# Tuning a minibinder against a sesame RNase H-like protein

Our starting design is a 90-residue helical minibinder, and its target is a reverse transcriptase RNase H-like domain-containing protein from Sesamum, possibly just one domain of it. Every structure and effect here comes from a prediction model, so real binding may differ.

Target sequence: MQRVHELKQVCNNLPKLAIPQDEDELVVYTDANDYRWAAVLMKKTTTGEEPCRYTGGLFTEQQAQMWHINEKEFFAVWKAFKKWPLFLLAKEFTLKVDNTNVKVFLKNKLESKIEKTCIIRWQAECQYYCYNIVVIKSHENVLADFLTRDGGI

Starting binder: GKKARIRRAIRRVLRRYRRIQRREARGDDDDDDEDDEEFQLVRLLIQLKHEAREDGISAEEVIEMFREMAGGDEDFDELAFFFRRFVRRQ

This is the structural model for those sequences.
């Protein structure tokens, strides 16, 4: 019991929050699994990356049942963009994901007779942002993955 | 006076920002419509930029008014950062 409480305290104490400077590059990491999604906003400094913001949530029962994992991972990207326009609309940033299908949803022409209406809408809304996509390995997506699990919220 | 309009605009910015921060501090995620609150703050910052330009008030003068009106550094630092970035981009 006490060990579980101590773990929850450590996870709940994830830092908020460097304020980036104008010259700092911004990096967004996202991840999702069947039940949870998460995103982390990082700033890139000379010593590495520092967290600035994080967010996440549960899928509804219907979303969890009806959405393919690739759609859930794209949802995480769309939610991050919608959550952080104050950071992300003002300057080009880097988006890092560990799923190549997210890049397809963001960059390729999607056919409305194949894709859900929400997927088409999310793609359109993401076009307001200026960013580079980098596909990374799952072991490089540590904090976003952690937030989809026991460290989430 | 001329600055009264800008002070009202800054109050709108501060109220919206503080509402967002209070929501985040509570961890309240019941927010299908909350997705728009951050966009509304972007719109208020852009409106503030436009009104200041119309009234001949420089960006640095607006930032000093933020400092005076925020009462504490916590709200000022982040809002000044956002305002500077949107002043520089169209």
């Amino acid at each position: 019991m006490q060990r579980v409480h101590e773990l929850k305290q450590v996870c709940n104490n994830l830092p908020k929050l460097a304020i980036p400077q104008d010259e700092d590059e911004l990096v967004v990491y996202t991840d999702a699994n069947d039940y949870r999604w998460a995103a982390v906003l990082m700033k890139k400094t000379t010593t590495g990356e520092e967290p600035c913001r994080y967010t996440g949530g549960l899928f509804t029962e219907q979303q969890a049942q009806m959405w393919h994992i690739n759609e859930k991972e794209f949802f995480a990207v769309w939610k991050a963009f919608k959550k952080w326009p104050l950071f992300l609309l003002a300057k080009e940033f880097t988006l890092k994901v560990d799923n190549t299908n997210v890049k397809v949803f963001l960059k390729n022409k999607l056919e409305s007779k194949i894709e859900k209406t929400c997927i088409i809408r999310w793609q359109a809304e993401c076009q307001y942002y200026c960013y580079n996509i980098v596909v990374i390995k799952s072991h490089e997506n540590v904090l976003a993955d952690f937030l989809t699990r026991d460290g989430g919220i | 006076g001329k600055k009264a309009r800008i002070r009202r605009a800054i109050r709108r910015v501060l109220r919206r920002y503080r509402r967002i921060q209070r929501r985040e501090a509570r961890g309240d995620d019941d927010d299908d419509d909350e997705d728009d609150e951050e966009f509304q703050l972007v719109r208020l910052l852009i409106q503030l930029k436009h009104e200041a330009r119309e009234d001949g008030i420089s960006a640095e003068e607006v930032i000093e008014m933020f400092r005076e009106m925020a009462g504490g550094d916590e709200d000022f630092d982040e809002l000044a950062f956002f305002f500077r970035r949107f002043v520089r981009r169209q």

The binder's second and fourth helices lie against a greasy helical stretch of the target: Pro85, Leu86, Phe87, Leu89 and Ala90. Binder Phe39, Leu41, Val42, Phe82 and Phe86 cover it, while Phe81 reaches toward the target loop around Pro20. To one side, acidic binder residues pair with target Lys79 and Lys83. This design is our first baseline, the best so far against which a variant is compared.

## Variant 1

We begin with Arg23Tyr, Glu24Gly and Glu78Met. In the binder's first helix, Arg23 sits near the like-charged target Lys83, and Glu24 forms a salt bridge with that lysine. Glu78, in the fourth helix, pairs with target Arg53.

Together, the mutations are predicted to compromise affinity, and the model finds no reliable pose. Losing the salt bridges and putting a flexible glycine in a helix may outweigh any relief from repulsion.

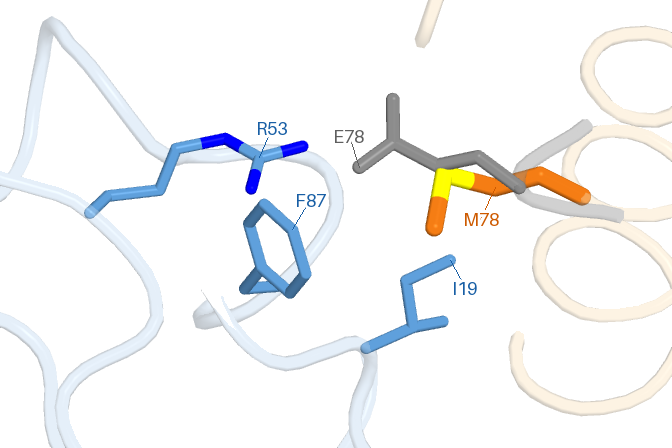
Glu78Met near target Ile19, Arg53 and Phe87, with the old side chain gray, the new one orange and target residues blue. Only one of the repeated predictions is pictured each time, with dashes for its possible hydrogen bonds; some don't hold up in repeat predictions, and the text doesn't count them.

## Variant 2

Next come Asp35Trp, Glu38Ala and Phe81Leu. Binder Asp35 and Glu38 pair with target Lys79 and Lys83, respectively, while Phe81 rests against target Ile19, Pro20, Gln21 and Phe87.

Once these are introduced, the modelled interaction weakens sharply, leaving the binder's placement uncertain. The variant gives up both charge pairing and a broad aromatic surface, and either could be responsible.

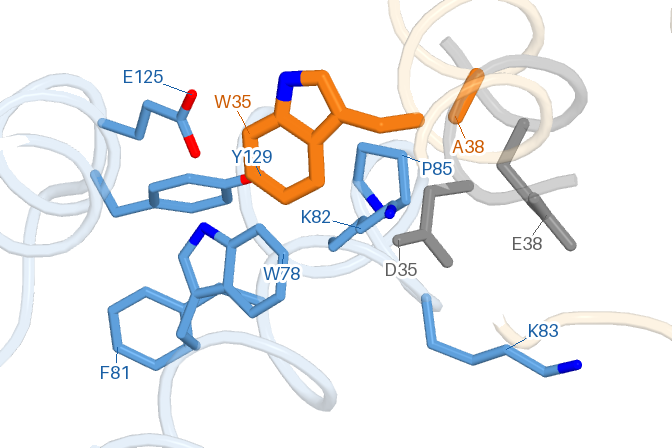
Asp35Trp and Glu38Ala near target Lys82, Lys83 and Pro85.

## Variant 3

Arg23Leu removes the positive charge near target Lys83. Phe39Arg replaces a second-helix ring that lies against target Lys82, Pro85 and Leu89.

Following these changes, the binder is expected to bind far less tightly, with no dependable pose. Arginine seems the likelier culprit, since it brings a positive charge to a greasy spot beside a lysine.

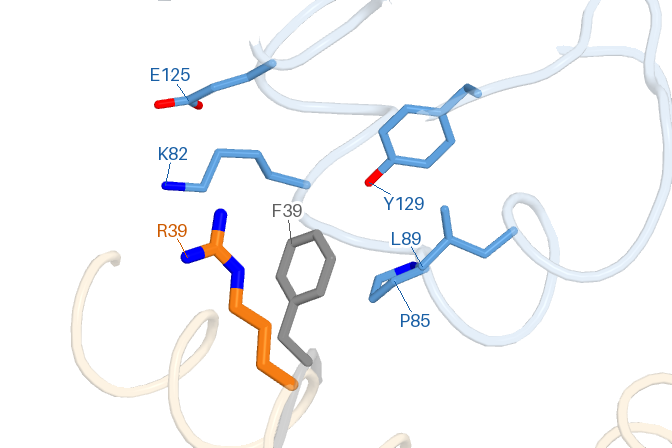
Phe39Arg beside target Lys82, Pro85 and Leu89.

## Variant 4

This variant combines Phe82Ala, Phe86Trp and Arg89Leu. Binder Phe82 touches target Leu86 and Phe87. In the binder's tail, Phe86 covers target Leu86, Leu89 and Ala90, and Arg89 also meets Ala90.

The mutations lower predicted affinity. Ala82 keeps only target Leu86, Trp86 lets go of that leucine, and the new Leu89 still touches Ala90. Binder Glu78 picks up target Phe87, but Arg85 loses its hydrogen bond to that residue's backbone. Thinner coverage of the greasy patch probably contributes.

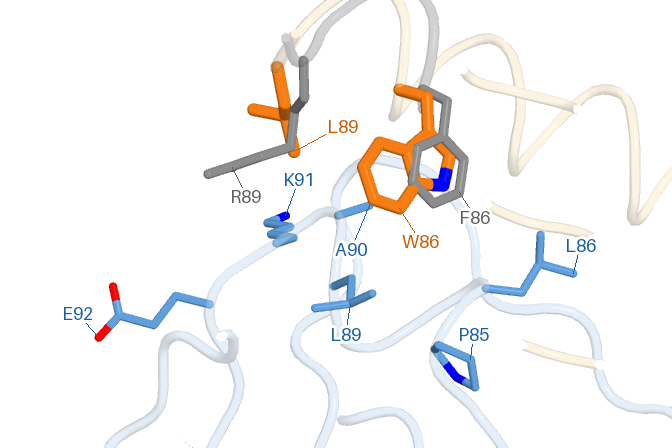
Phe86Trp and Arg89Leu near target Leu86, Leu89 and Ala90.

## Variant 5

Phe82Thr puts a small polar residue where the ring meets target Leu86 and Phe87. Arg85Lys replaces an arginine that hydrogen-bonds to the backbone of target Phe87 and lies against the like-charged Lys91.

With both in place, the computed interaction weakens and no clear pose emerges. Threonine offers less hydrophobic surface, while lysine plausibly keeps the repulsion without matching arginine's hydrogen bonding.

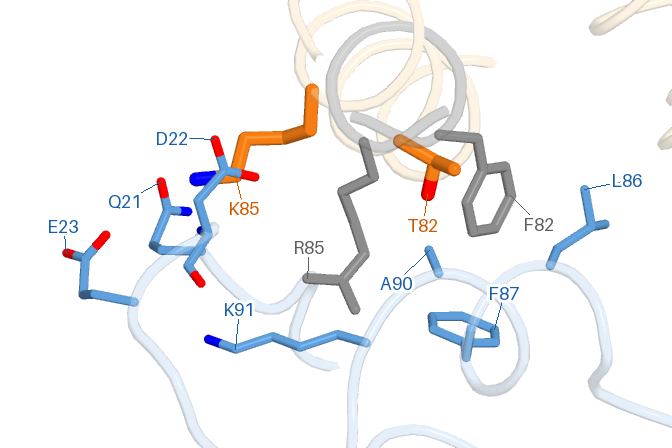
Arg85Lys and Phe82Thr laid onto the baseline pose, near target Leu86, Phe87 and Lys91.

## Variant 6

Here the mutations are Glu24Ile, Leu45Phe and Phe81Glu. Binder Glu24 pairs with target Lys83, Leu45 only grazes target Leu86, and Phe81 sits between the target's Pro20 loop and Phe87.

This binder is predicted to bind much less tightly, and the model cannot place it with confidence. Burying a carboxylate among largely nonpolar neighbors is probably costly, though the other changes may share the blame.

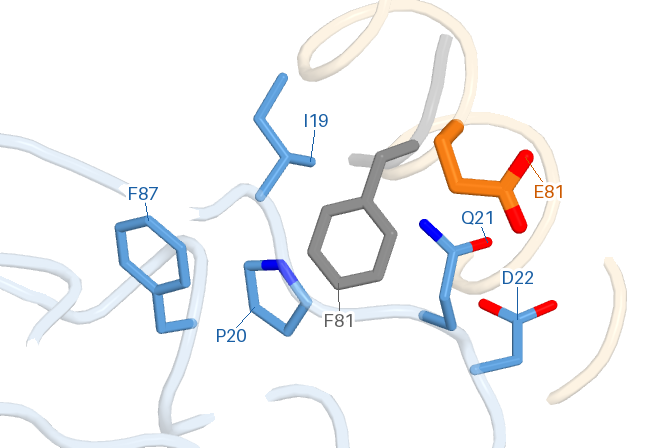
Phe81Glu laid onto the baseline pose, near target Ile19, Pro20, Gln21 and Phe87.

## Variant 7

Val42Met and Phe82Trp enlarge side chains in the middle of the interface. Binder Val42 contacts target Pro85 and Leu86, and Phe82 contacts Leu86 and Phe87.

The pair severely compromises predicted affinity, and the pose becomes unreliable. Both replacements are hydrophobic, so the trouble may be fit: extra bulk could hold the helices off the target.

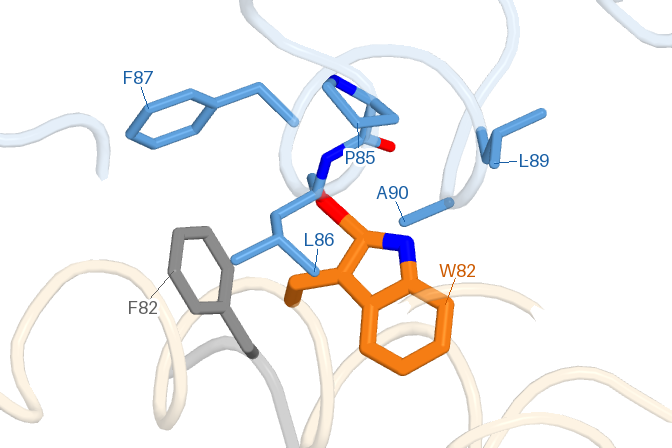
Phe82Trp beside target Leu86 and Phe87.

## Variant 8

Arg23Lys, Leu45Val and Phe82Tyr are all conservative swaps. They affect the charge near target Lys83, a glancing contact with target Leu86, and the ring against Leu86 and Phe87, respectively.

Once they are made, the modelled interaction becomes much weaker, without a convincing pose. Tyrosine's hydroxyl may lack a partner in these greasy surroundings, but its effect is not isolated.

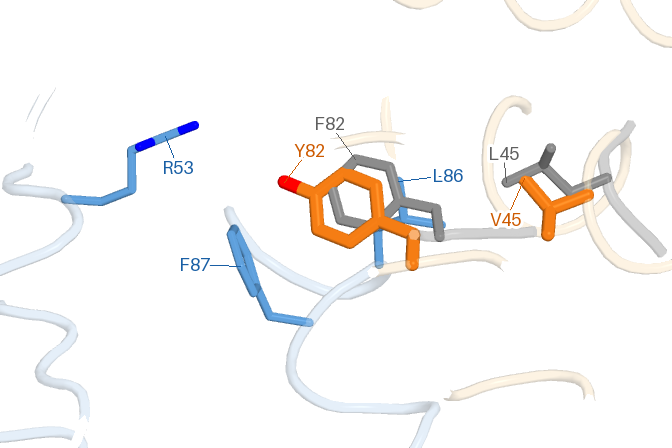
Phe82Tyr and Leu45Val near target Arg53, Leu86 and Phe87.

## Variant 9

Phe82Met and Phe86Met replace the binder rings covering target Leu86, Phe87, Leu89 and Ala90. Arg89Gln changes the tail residue touching Ala90.

The resulting binder is expected to hold the target far less tightly, and its position is unresolved. Flexible methionines may be poor substitutes for flat, rigid rings.

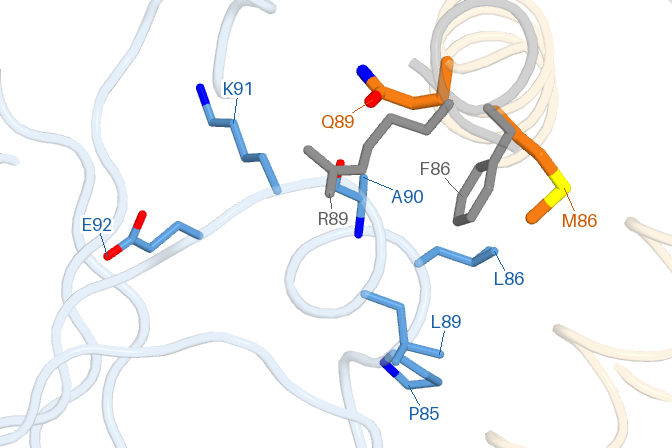
Arg89Gln and Phe86Met near target Leu86, Leu89 and Ala90.

## Variant 10

Glu78Asp and Arg85Asn shorten two fourth-helix side chains. Binder Glu78 pairs with target Arg53, while Arg85 bonds to the backbone of target Phe87 and sits beside Lys91.

These mutations boost predicted affinity, and the variant becomes the baseline. The pose shifts: Asp78 rests on target Leu86 and Phe87, and Asn85 hydrogen-bonds to Asp22 and touches Ala90. Binder Val42, Leu79 and Phe81 gain target Leu89, Leu86 and Leu26, respectively, although Phe39 loses Pro85 and Leu89.

Binder Arg23 also moves away from target Lys83. Shorter side chains and less repulsion may let the binder settle better, though neither mutation can be credited alone.

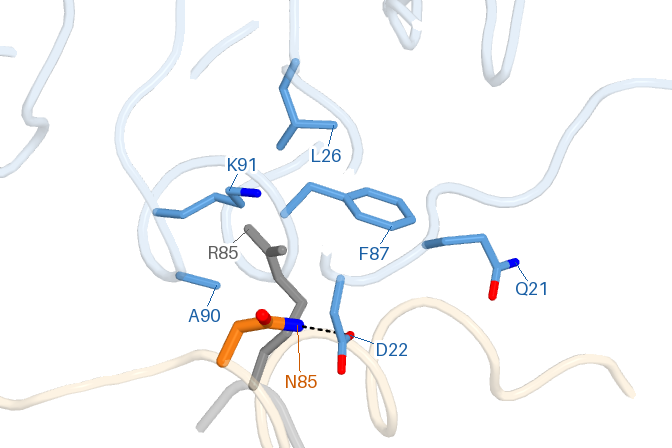
Arg85Asn near target Asp22, Ala90 and Lys91.

## Variant 11

On the new baseline come Glu24Tyr, Glu38Asp and Asp78Pro. Binder Glu24 pairs with target Lys83, Glu38 now touches Pro85, and Asp78 meets Leu86 and Phe87.

With these introduced, the predicted interaction weakens. Asp38 and Pro78 keep their neighbors, and Tyr24 leans on Lys83 without a salt bridge. Binder Phe39 regains target Leu89, but Leu79 loses Leu86, perhaps because proline disturbs the fourth helix.

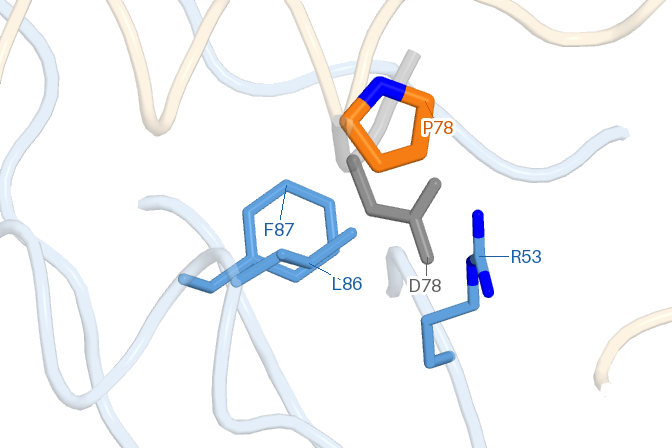
Asp78Pro near target Arg53, Leu86 and Phe87.

## Variant 12

Ala4Arg alters a first-helix position with no lasting target contact. Glu38Gln and Leu41Val change second-helix residues touching target Pro85 and Leu86, respectively.

Following these mutations, the binder is predicted to bind more tightly, so all three carry forward. Gln38 stays on Pro85, Val41 only brushes Leu86, and Arg4 makes no steady contact. Binder Phe39 recovers target Pro85 and Leu89, while Asp78 loses Leu86. A smaller residue at 41 and a neutral one at 38 may help the second helix sit closer.

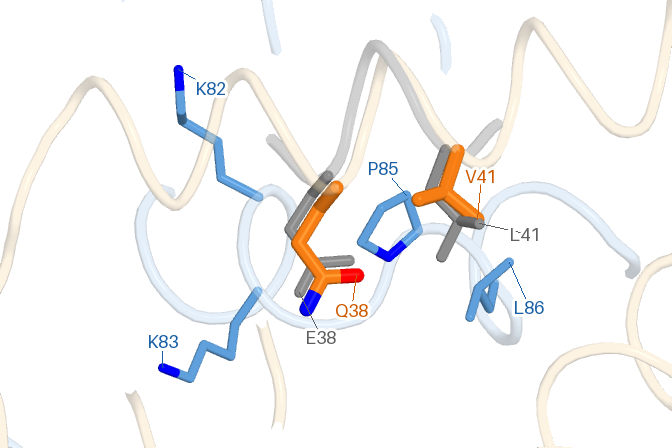
Glu38Gln and Leu41Val near target Lys83, Pro85 and Leu86, with the previous binder laid onto the new pose.

## Variant 13

Glu74Pro and Phe83Val change binder positions that make no steady target contact. Arg84Tyr replaces a fourth-helix arginine that forms a salt bridge with target Asp22.

The set compromises predicted affinity. Tyr84 touches Asp22 and hydrogen-bonds to target Glu23, and binder Arg67 takes over the salt bridge. However, binder Asn85 loses its bond to Asp22, Glu24 its pairing with Lys83, and Phe86 its contact with Ala90. These losses appear to outweigh the gains, and Val83 or Pro74 could also unsettle the binder's fold.

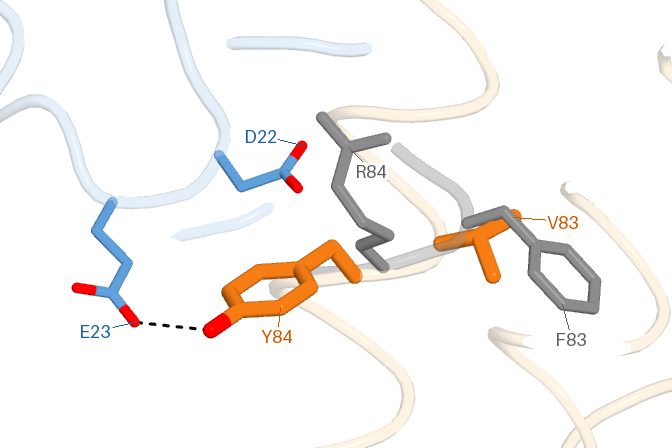
Arg84Tyr and Phe83Val near target Asp22 and Glu23.

## Variant 14

This variant carries Tyr17Phe, Phe81Arg and Asn85Leu. Binder Tyr17 touches target Leu86, and Asn85 bonds to Asp22. Phe81 now nestles among target Pro20, Leu26, Phe87, Ala90 and Lys91.

Once the changes are in, the computed interaction weakens greatly, with no trustworthy pose. Arginine likely suits this mostly hydrophobic pocket poorly, and leucine's side chain cannot hydrogen-bond to Asp22.

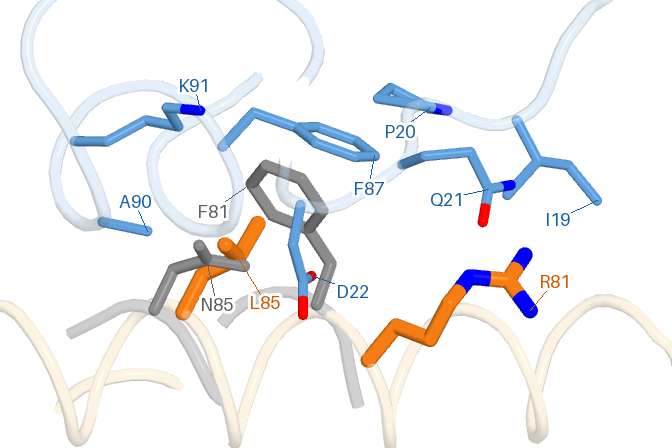
Phe81Arg and Asn85Leu laid onto the baseline pose, near target Pro20, Asp22, Phe87 and Lys91.

## Variant 15

Phe82Ile replaces the ring now lying on target Leu86, Leu89 and Ala90. Asn85Val replaces the amide that bonds to target Asp22 and touches Ala90.

This binder is expected to bind far more loosely, and no pose stands out. Besides removing a ring and a hydrogen bond, the mutations add beta-branched residues, which may fit this helix awkwardly.

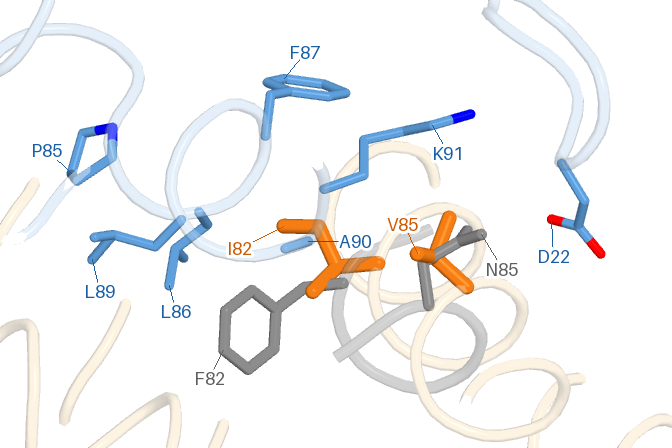
Phe82Ile and Asn85Val near target Asp22, Leu86, Leu89 and Ala90.

## Variant 16

Asp30Ser changes a binder loop residue with no persistent target contact, and Leu79Val trims a fourth-helix side chain resting on target Leu86.

The mutations leave predicted affinity about the same, and the baseline stays. Val79 hardly reaches Leu86, but binder Val41 and Asp78 now contact it, and Gln38 bonds to the backbone of target Lys83. The neighbors seem to compensate.

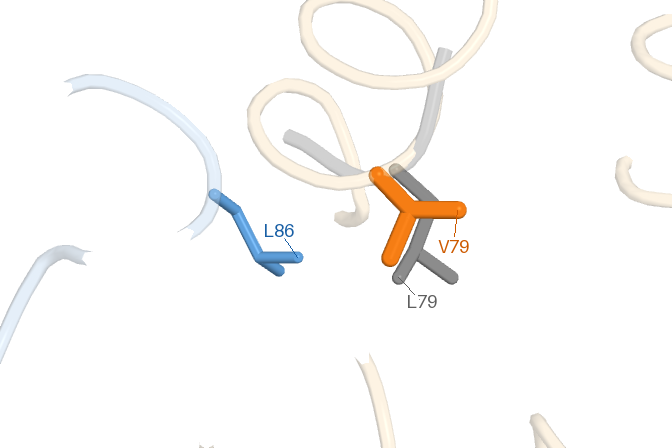
Leu79Val beside target Leu86.

## Variant 17

Glu34Tyr replaces a second-helix residue paired with target Lys83. Glu64Ala changes a third-helix position without steady target contact, and Asp77Ser alters one touching target Ile19.

With these introduced, the modelled interaction strengthens, giving a new baseline. Tyr34 lies against Lys83, Ser77 stays on Ile19, and Ala64 remains out of contact. Binder Glu24 loses its salt bridge, but Asp29 makes a backbone hydrogen bond with Lys83, Asp35 pairs with target Lys82, and Gln38 bonds to the Lys82 backbone. This reorganized network may explain the gain, though the mutations are not tested separately.

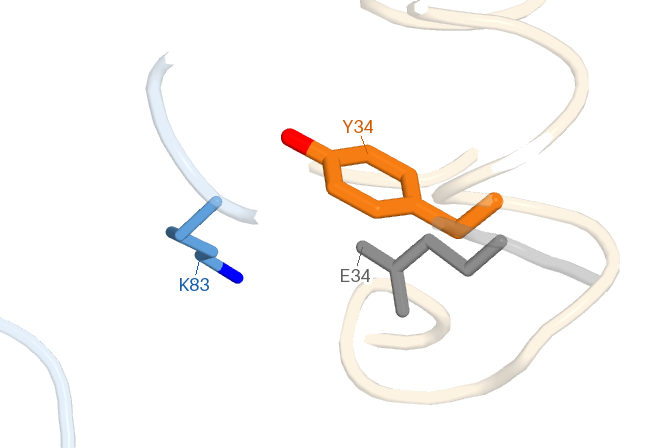
Glu34Tyr beside target Lys83.

## What this target wants

The best design overall is variant 17, which has a confidently modelled interface and is predicted to bind far better than the start. It carries Ala4Arg, Glu34Tyr, Glu38Gln, Leu41Val, Glu64Ala, Asp77Ser, Glu78Asp and Arg85Asn.

Final binder: GKKRRIRRAIRRVLRRYRRIQRREARGDDDDDDYDDEQFQVVRLLIQLKHEAREDGISAEEVIAMFREMAGGDEDFSDLAFFFRNFVRRQ

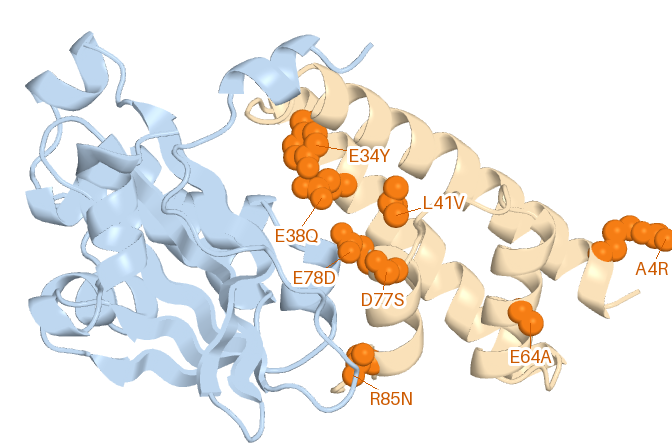
The final complex, with the target pale blue, the binder pale orange and side chains that differ from the start as orange spheres.

The predictions favor a hydrophobic center over target Pro85 through Ala90, carried by binder Phe39, Val42, Phe81, Phe82 and Phe86. Every variant replacing one of these fares worse, although always alongside other mutations. The evidence is broadest for phenylalanine at 81 and 82.

Around that center, they favor a short Asp78 against target Leu86 and Phe87, with Arg84 and Asn85 engaging target Asp22. On the other side, target Lys79, Lys82 and Lys83 are met by acidic binder Asp29, Asp30 and Asp35, the ring of Tyr34, and backbone hydrogen bonds from Gln38. Binder positions 41 and 79 appear to tolerate valine.

The predictions argue against charges at binder positions 39 and 81, extra bulk at 42 and 82, proline at 78, and greasy side chains at 85.